The target was a type II toxin-antitoxin system HicA family toxin from bacteria.

Target sequence: MKAREFDSVVAKFRMETRHGRDLHAWLTYEGKVLVRTKRSGGRDDHPKDLVRSQLKLDEQQLHAAIRCTFGREDYLAHLRKKGII

Starting nanobody, numbered sequentially along the chain: QVQLVESGGGLVQAGGSLRLSCAASRRTDSIFYMAWFRQAPGKEREFVAKINLFFGETTYGDSVKGRFTISRDNAEYLVYLQMDSLKPEDTAVYYCAASNYAKWGGTLERVDYWGQGTQVTVSS

This is the structural model for those sequences.
Amino acid sequence: MKAREFDSVVAKFRMETRHGRDLHAWLTYEGKVLVRTKRSGGRDDHPKDLVRSQLKLDEQQLHAAIRCTFGREDYLAHLRKKGII
Amino acid sequence: QVQLVESGGGLVQAGGSLRLSCAASRRTDSIFYMAWFRQAPGKEREFVAKINLFFGETTYGDSVKGRFTISRDNAEYLVYLQMDSLKPEDTAVYYCAASNYAKWGGTLERVDYWGQGTQVTVSS
Repeated sequence: MKAREFDSVVAKFRMETRHGRDLHAWLTYEGKVLVRTKRSGGRDDHPKDLVRSQLKLDEQQLHAAIRCTFGREDYLAHLRKKGII
Repeated sequence: QVQLVESGGGLVQAGGSLRLSCAASRRTDSIFYMAWFRQAPGKEREFVAKINLFFGETTYGDSVKGRFTISRDNAEYLVYLQMDSLKPEDTAVYYCAASNYAKWGGTLERVDYWGQGTQVTVSS
């Protein structure tokens, strides 16, 4: 996945971020961290399957999140169904 | 359920060294901090050291700063406490702790998981 697509999903889900060698992103709910992921600073080579797995999404959900048809409330509902929240 | 298992405790002479280990029973992607606390007989459990598992930042209690070092091995979900220049006052049960809170100052209230503890005894 492209860096732009990663950044769009992170923004859509309102994940917190911190830059370093990598861009780190994590989601909090009631002060607790639920998921975390990262990308390198490069434009081209983000491992889509690793990011998807770290976000606890299937392929269709990640695709929908990239296309902006799966937002933060959908994501929280998804995490609730998985028992993460 | 995450379970934390400590190891490496024992009897050591003053001035000696000891290394404690803490292993998590499963993947802990939501655990943001791991830490060590200790409790001497008749005293309250006190903060020793913490490490941010995401960024690697470390913090120490004043009584152990410069003598103890917390570190991690992310590939094995292990956290270590290297204890150098040990004193009799370091005698305690040492507890591994973990927190899912994104902002944690090492308070007992926000510990999500506790280990069973390992005894460290420093003789004169």

All structures here were modelled, so every effect on binding is a prediction and not a measurement.

The first candidate changed N to K at position 100, in the binder's CDR3, and predicted affinity stayed about level. Like the asparagine, the lysine lay against target K32 and made a backbone-to-backbone hydrogen bond with target V33. Such a bond uses no side-chain atoms, which may explain the tolerance. The starting design remained the baseline.

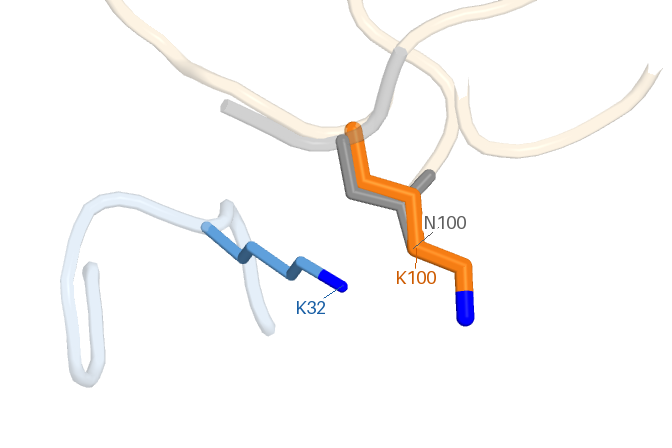
N to K at binder position 100 beside target K32, with the old side chain in gray, the new one in orange and target residues in blue. Only one of the repeated predictions is pictured each time, with dashes for its possible hydrogen bonds; a bond that most other predictions lack is treated as absent in the text.

Changing S to A at position 30, in CDR1, left the modelled interface essentially as good as before. The serine had only grazed target V33 and L34, and the alanine grazed V33. The hydroxyl apparently contributed little, and the change was not kept.

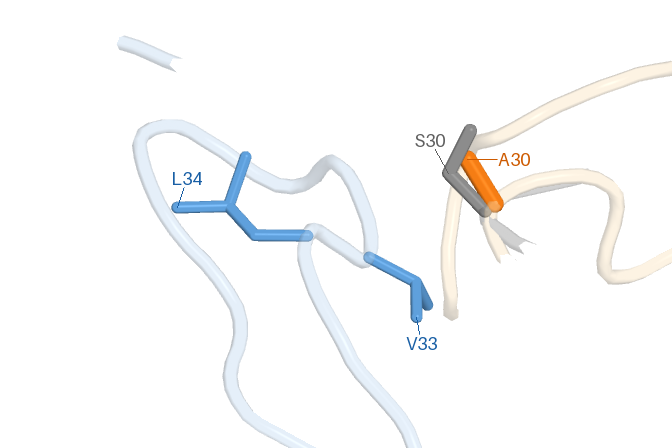
S to A at binder position 30, with target V33 and L34.

A to D at position 102, in CDR3, was expected to enhance affinity. The alanine had offered just a backbone hydrogen bond to the backbone of G31, in a target loop. Aspartate preserved that bond, packed against the target strand residues W26 and T28, and added a hydrogen bond to W26. A carboxylate is a good acceptor for the NH of a tryptophan ring, a likely source of the gain. This candidate became the baseline.

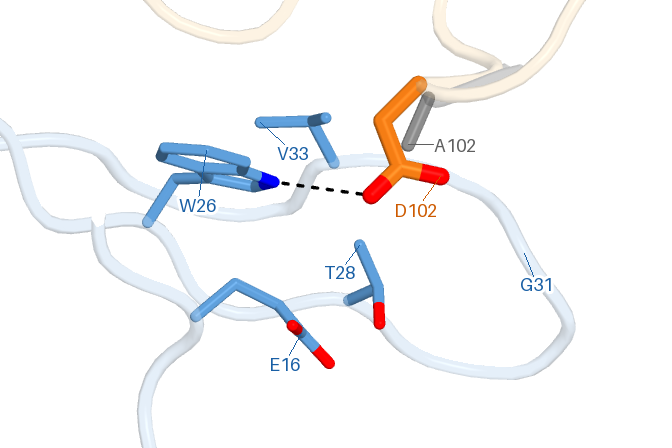
A to D at binder position 102, with target W26, T28 and G31.

The next candidate combined D to E at position 29, in CDR1, with F to E at position 55, in CDR2. It was far inferior by the score. In the baseline, binder D29 rested against target R36, and binder F55 against target R18, H24 and W26. The new complex could not be modelled reliably, so its contacts were unknown. Replacing a well-packed ring with a charge was a plausible cause, but the changes could not be separated, and both were dropped.

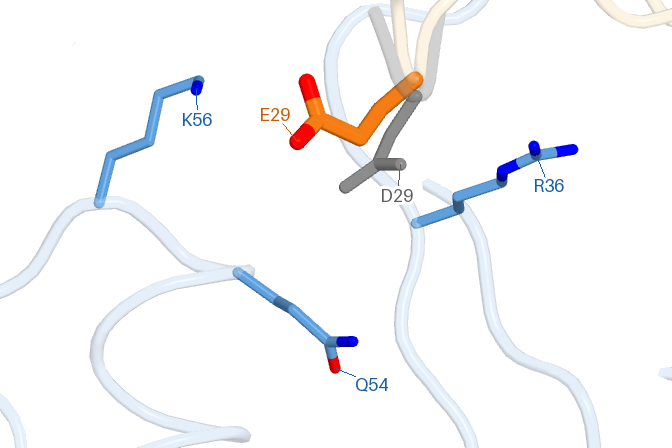
D to E at binder position 29, with target R36, Q54 and K56.

With D to S at position 102, the modelled interface deteriorated. The backbone bond to target G31 survived, but the hydrogen bond to target W26 and the packing on W26 and T28 disappeared. Serine was probably too short to do the aspartate's work, and the baseline stood.

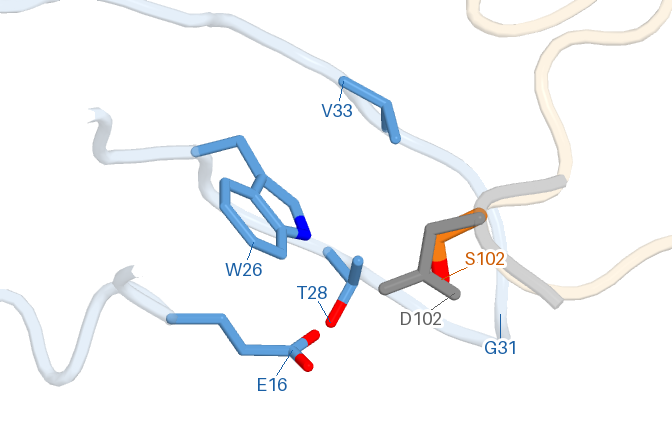
D to S at binder position 102, with target W26, T28 and G31.

D to N at position 102 was expected to reduce affinity. Asparagine is nearly the same size and shape as aspartate, yet it too retained only the backbone bond to target G31. Length alone therefore seemed insufficient, and the charged carboxylate was probably a better partner for target W26 than a neutral amide. Aspartate stayed.

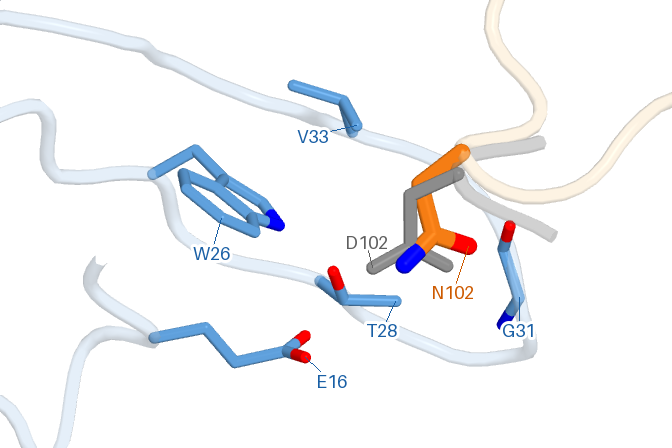
D to N at binder position 102, with target W26, T28 and G31.

S to A at position 30, now made alongside binder D102, was roughly equal to the baseline by the score. Here the serine packed against target L34, whereas the alanine merely brushed target V33. That contact with L34 seemed to be worth little, and serine was retained.

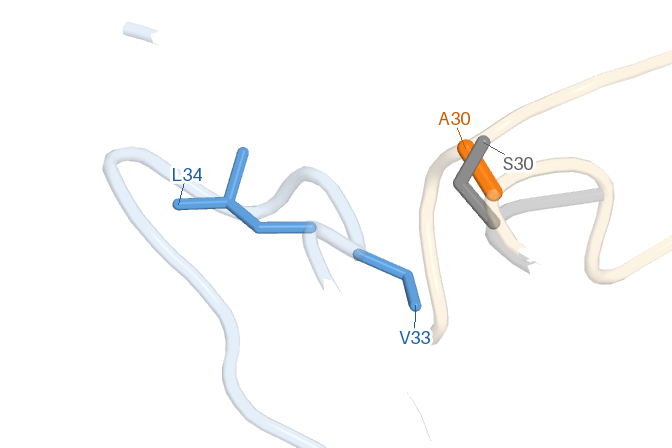
S to A at binder position 30, with target V33 and L34.

D to W at position 29 together with Y to N at position 101, in CDR3, was expected to reduce affinity sharply. Binder D29 had lain against target R36, and binder Y101 across target G31 and K32. No dependable binding mode emerged for the candidate. Added bulk at one site or the missing ring at the other could have been responsible, and neither change was adopted.

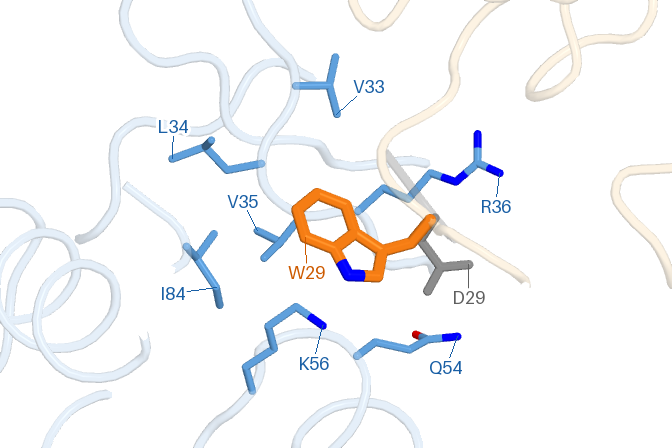
D to W at binder position 29, with target V35, R36 and Q54.

When S to T at position 30 was paired with F to I at position 54, in CDR2, the modelled interface improved. The serine had packed on target L34, and threonine, with its extra methyl group, reached both V33 and L34. At binder position 54, the phenylalanine had contacted target W26 and R36, while isoleucine contacted H24 and R36. Both new side chains branch close to the backbone and may have fitted the target's strands more snugly, though neither could be credited alone. The pair entered the baseline.

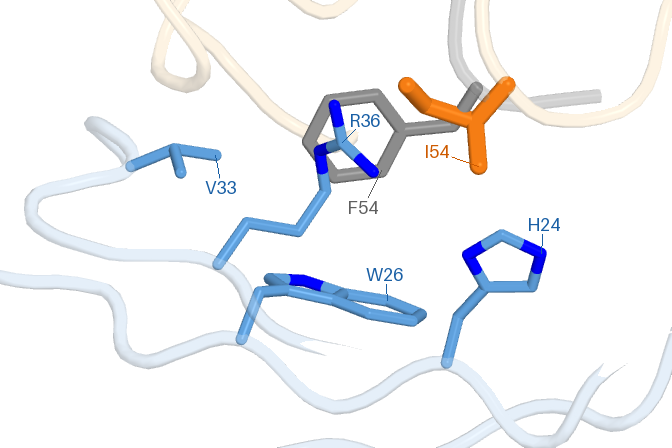
F to I at binder position 54, with target H24, W26 and R36.

A candidate carrying D to A at position 102 and T to S at position 107, both in CDR3, was inferior by the score. Alanine kept the backbone bond to target G31 but gave up the side-chain contacts with target W26 and T28. Neither residue at binder position 107 touched the target consistently. Given the earlier single changes, loss of the aspartate was the likelier cause. The baseline was unchanged.

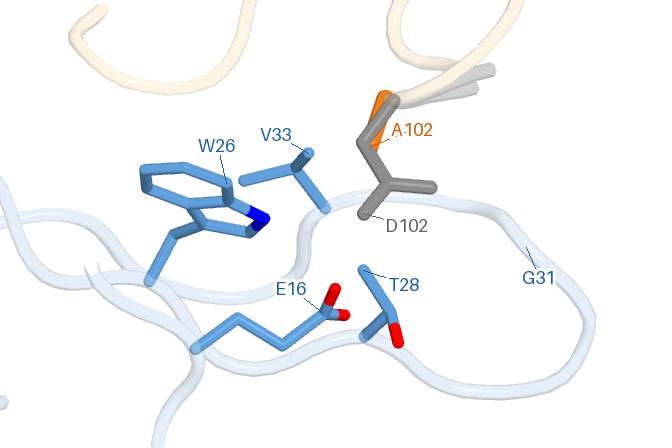
D to A at binder position 102, with target W26, T28 and G31.

On changing F to D at position 55, the modelled interface deteriorated severely. The phenylalanine had packed against target R18, H24 and W26. Aspartate replaced that packing with a salt bridge to R18, while binder E57 lost its own bridge to the same arginine. Binder I31 gained a backbone hydrogen bond to target R36, and binder I54 came against R18, but these did not compensate. The patch appeared to need a broad nonpolar ring more than another negative charge, so phenylalanine stayed.

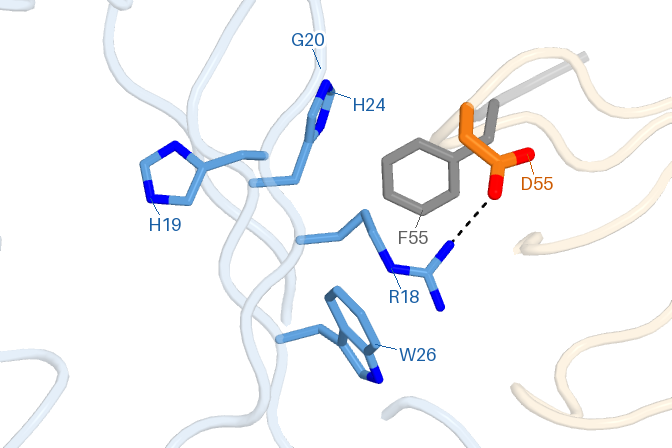
F to D at binder position 55, with target R18, H24 and W26.

D to N at position 29, combined with L to V at position 53 in CDR2, was superior by the score. The aspartate had made a hydrogen bond to target R36 through its backbone. Asparagine kept it, packed on R36 and also bonded to that residue's backbone, plausibly because an amide can donate a hydrogen bond where a carboxylate cannot. Nearby, binder T30 shifted from target L34 to V35, and binder F32 gained contact with R36. Position 53 made no lasting target contact with either residue, although an indirect effect on the loop remained possible. Both changes were carried into the baseline.

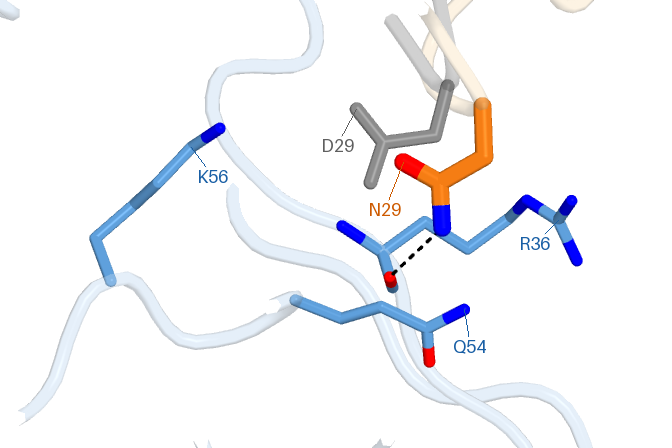
D to N at binder position 29, with target R36, Q54 and K56.

Y to S at position 101 was expected to reduce affinity greatly. The tyrosine had covered target G31 and K32, whereas serine scarcely reached G31. Neighbouring binder D102 also lost its backbone bond to G31. A large ring can lie against a glycine and the hydrocarbon stem of a lysine, and here it may also have held CDR3 in place for that bond. Tyrosine was retained.

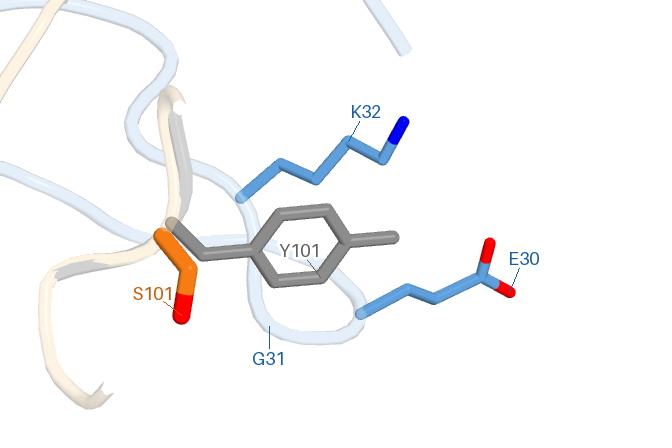
Y to S at binder position 101, with target E30, G31 and K32.

With E to L at position 57, in CDR2, and Y to R at position 101, the candidate was far inferior by the score. The nanobody adopted a different pose. Binder E57 had formed a salt bridge with target R18, but the leucine lay against target E73 and A77. The arginine found no stable contact to replace the tyrosine's packing on target G31 and K32. Removing contacts from two loops at once may have undone the original pose, and the pair was discarded.

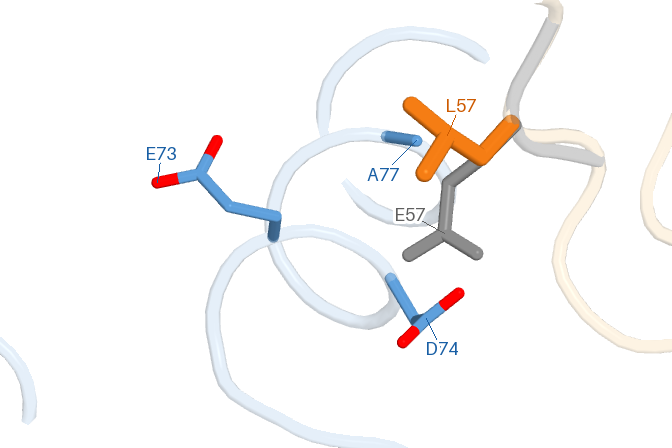
E to L at binder position 57, with target E73, D74 and A77 and the old binder laid onto the new pose.

F to Y at position 55 together with N to D at position 100 made the modelled interface deteriorate markedly. Tyrosine still packed on target R18 but lost H24 and W26, while the aspartate preserved the backbone bond to target V33. Binder T30 also lost contact with target V35, and binder F32 with target R36. The added hydroxyl may have displaced the ring, but an effect of the new charge at position 100 could not be excluded. Neither change was kept.

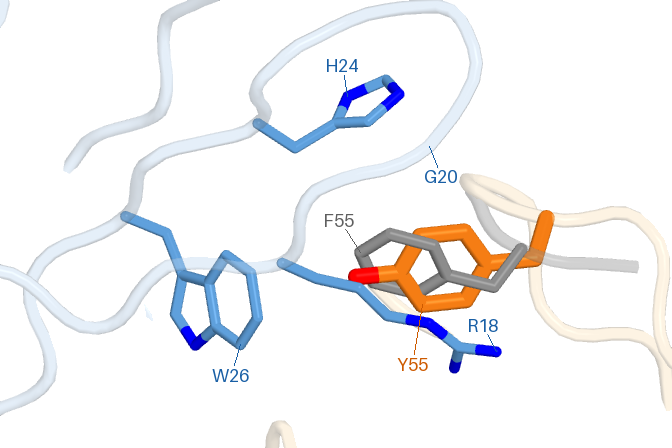
F to Y at binder position 55, with target R18, H24 and W26.

T to V at position 30 and F to A at position 32, both in CDR1, were together expected to reduce affinity substantially. The threonine had packed on target V33 and V35, and valine lay on L34 instead. The phenylalanine had spanned target W26, V33 and R36, whereas alanine only skimmed V33. Binder N29 also lost its bond to the R36 backbone. The space left by the ring was a likely cause, though valine may have contributed. The baseline held.

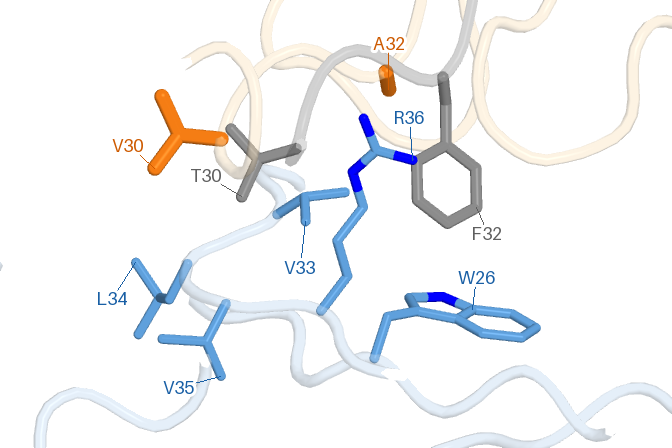
T to V at binder position 30 and F to A at position 32, with target W26, V33, L34, V35 and R36.

E to T at position 57 with D to G at position 102 was much inferior by the score. Threonine, short and uncharged, lost the salt bridge to target R18 and made no regular contact in its place. Glycine kept the backbone bond to target G31 but had no side chain for W26 or T28. Both losses could have mattered, and both acidic residues stayed in the baseline.

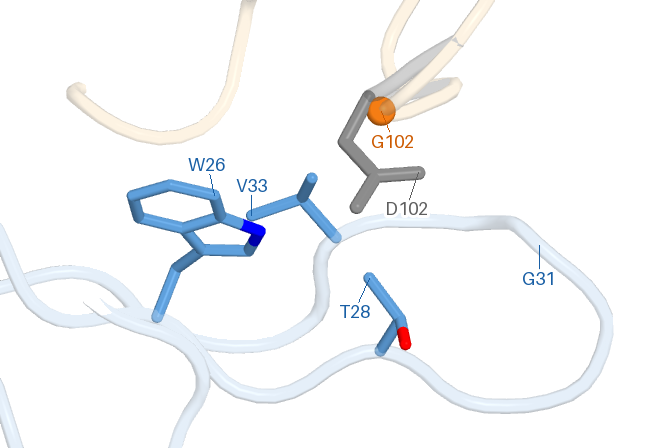
D to G at binder position 102, with target W26, T28 and G31.

Under Y to I at position 101 and D to Y at position 102, the modelled interface deteriorated greatly. Isoleucine still packed on target G31 and K32. The new tyrosine kept the backbone bond to G31 and touched target W26, but lost the hydrogen bond to W26 and the contact with T28. Binder R110 gained a hydrogen bond to the backbone of target E30. Losing the carboxylate probably hurt, although the contacts did not fully explain so large a drop. This pair was also set aside.

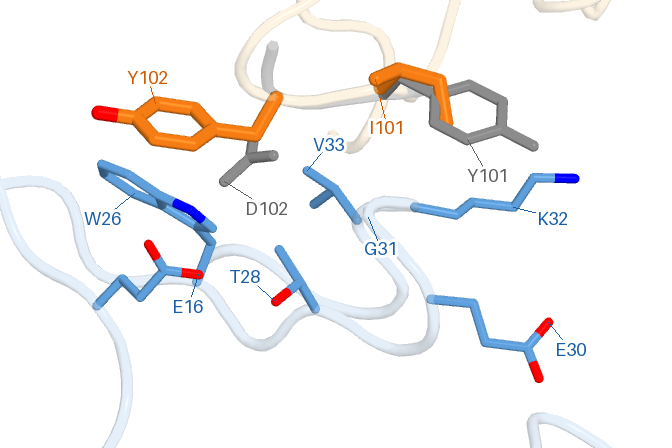
Y to I at binder position 101 and D to Y at position 102, with target W26, T28, G31 and K32.

The best design overall carried D to N at position 29, S to T at position 30, L to V at position 53, F to I at position 54 and A to D at position 102. It was far superior to the starting nanobody by the score, and its interface was modelled with confidence.

Final sequence: QVQLVESGGGLVQAGGSLRLSCAASRRTNTIFYMAWFRQAPGKEREFVAKINVIFGETTYGDSVKGRFTISRDNAEYLVYLQMDSLKPEDTAVYYCAASNYDKWGGTLERVDYWGQGTQVTVSS

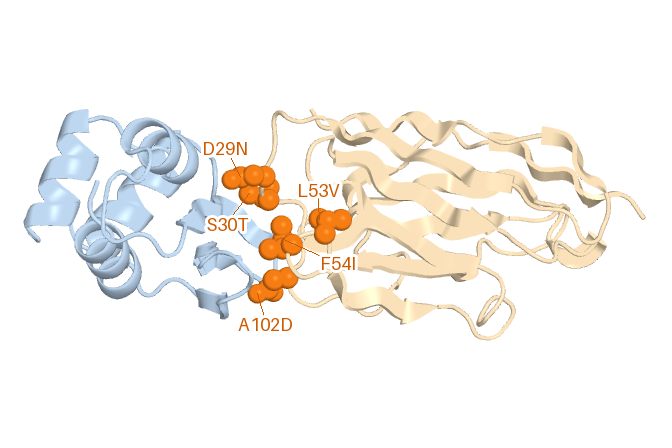
The whole final complex, with the target in pale blue, the binder in pale orange and side chains that differ from the start as orange spheres.

For this target, the predictions favored nonpolar packing across its strands and the adjoining loop, supported by well-placed polar groups. Single changes gave the clearest support to three binder residues: F55 against target R18, H24 and W26, Y101 over target G31 and K32, and D102 hydrogen-bonded to target W26. The first two appeared to need large packing side chains, and the third a carboxylate.

Evidence from paired changes was less certain. On the binder, it favored an aromatic ring at position 32, an amide at 29 beside the target's R36 backbone, branched threonine and isoleucine at 30 and 54, and an acid at 57 facing target R18. Binder position 100 bonded to target V33 through its backbone and tolerated lysine. The salt bridge from binder D112 to target K32 was present in both the starting and final designs but went untested.

The predictions argued against shrinking the rings at binder positions 32, 55 and 101, trading the packing of F55 for a salt bridge, or replacing D102, even with the similarly shaped asparagine.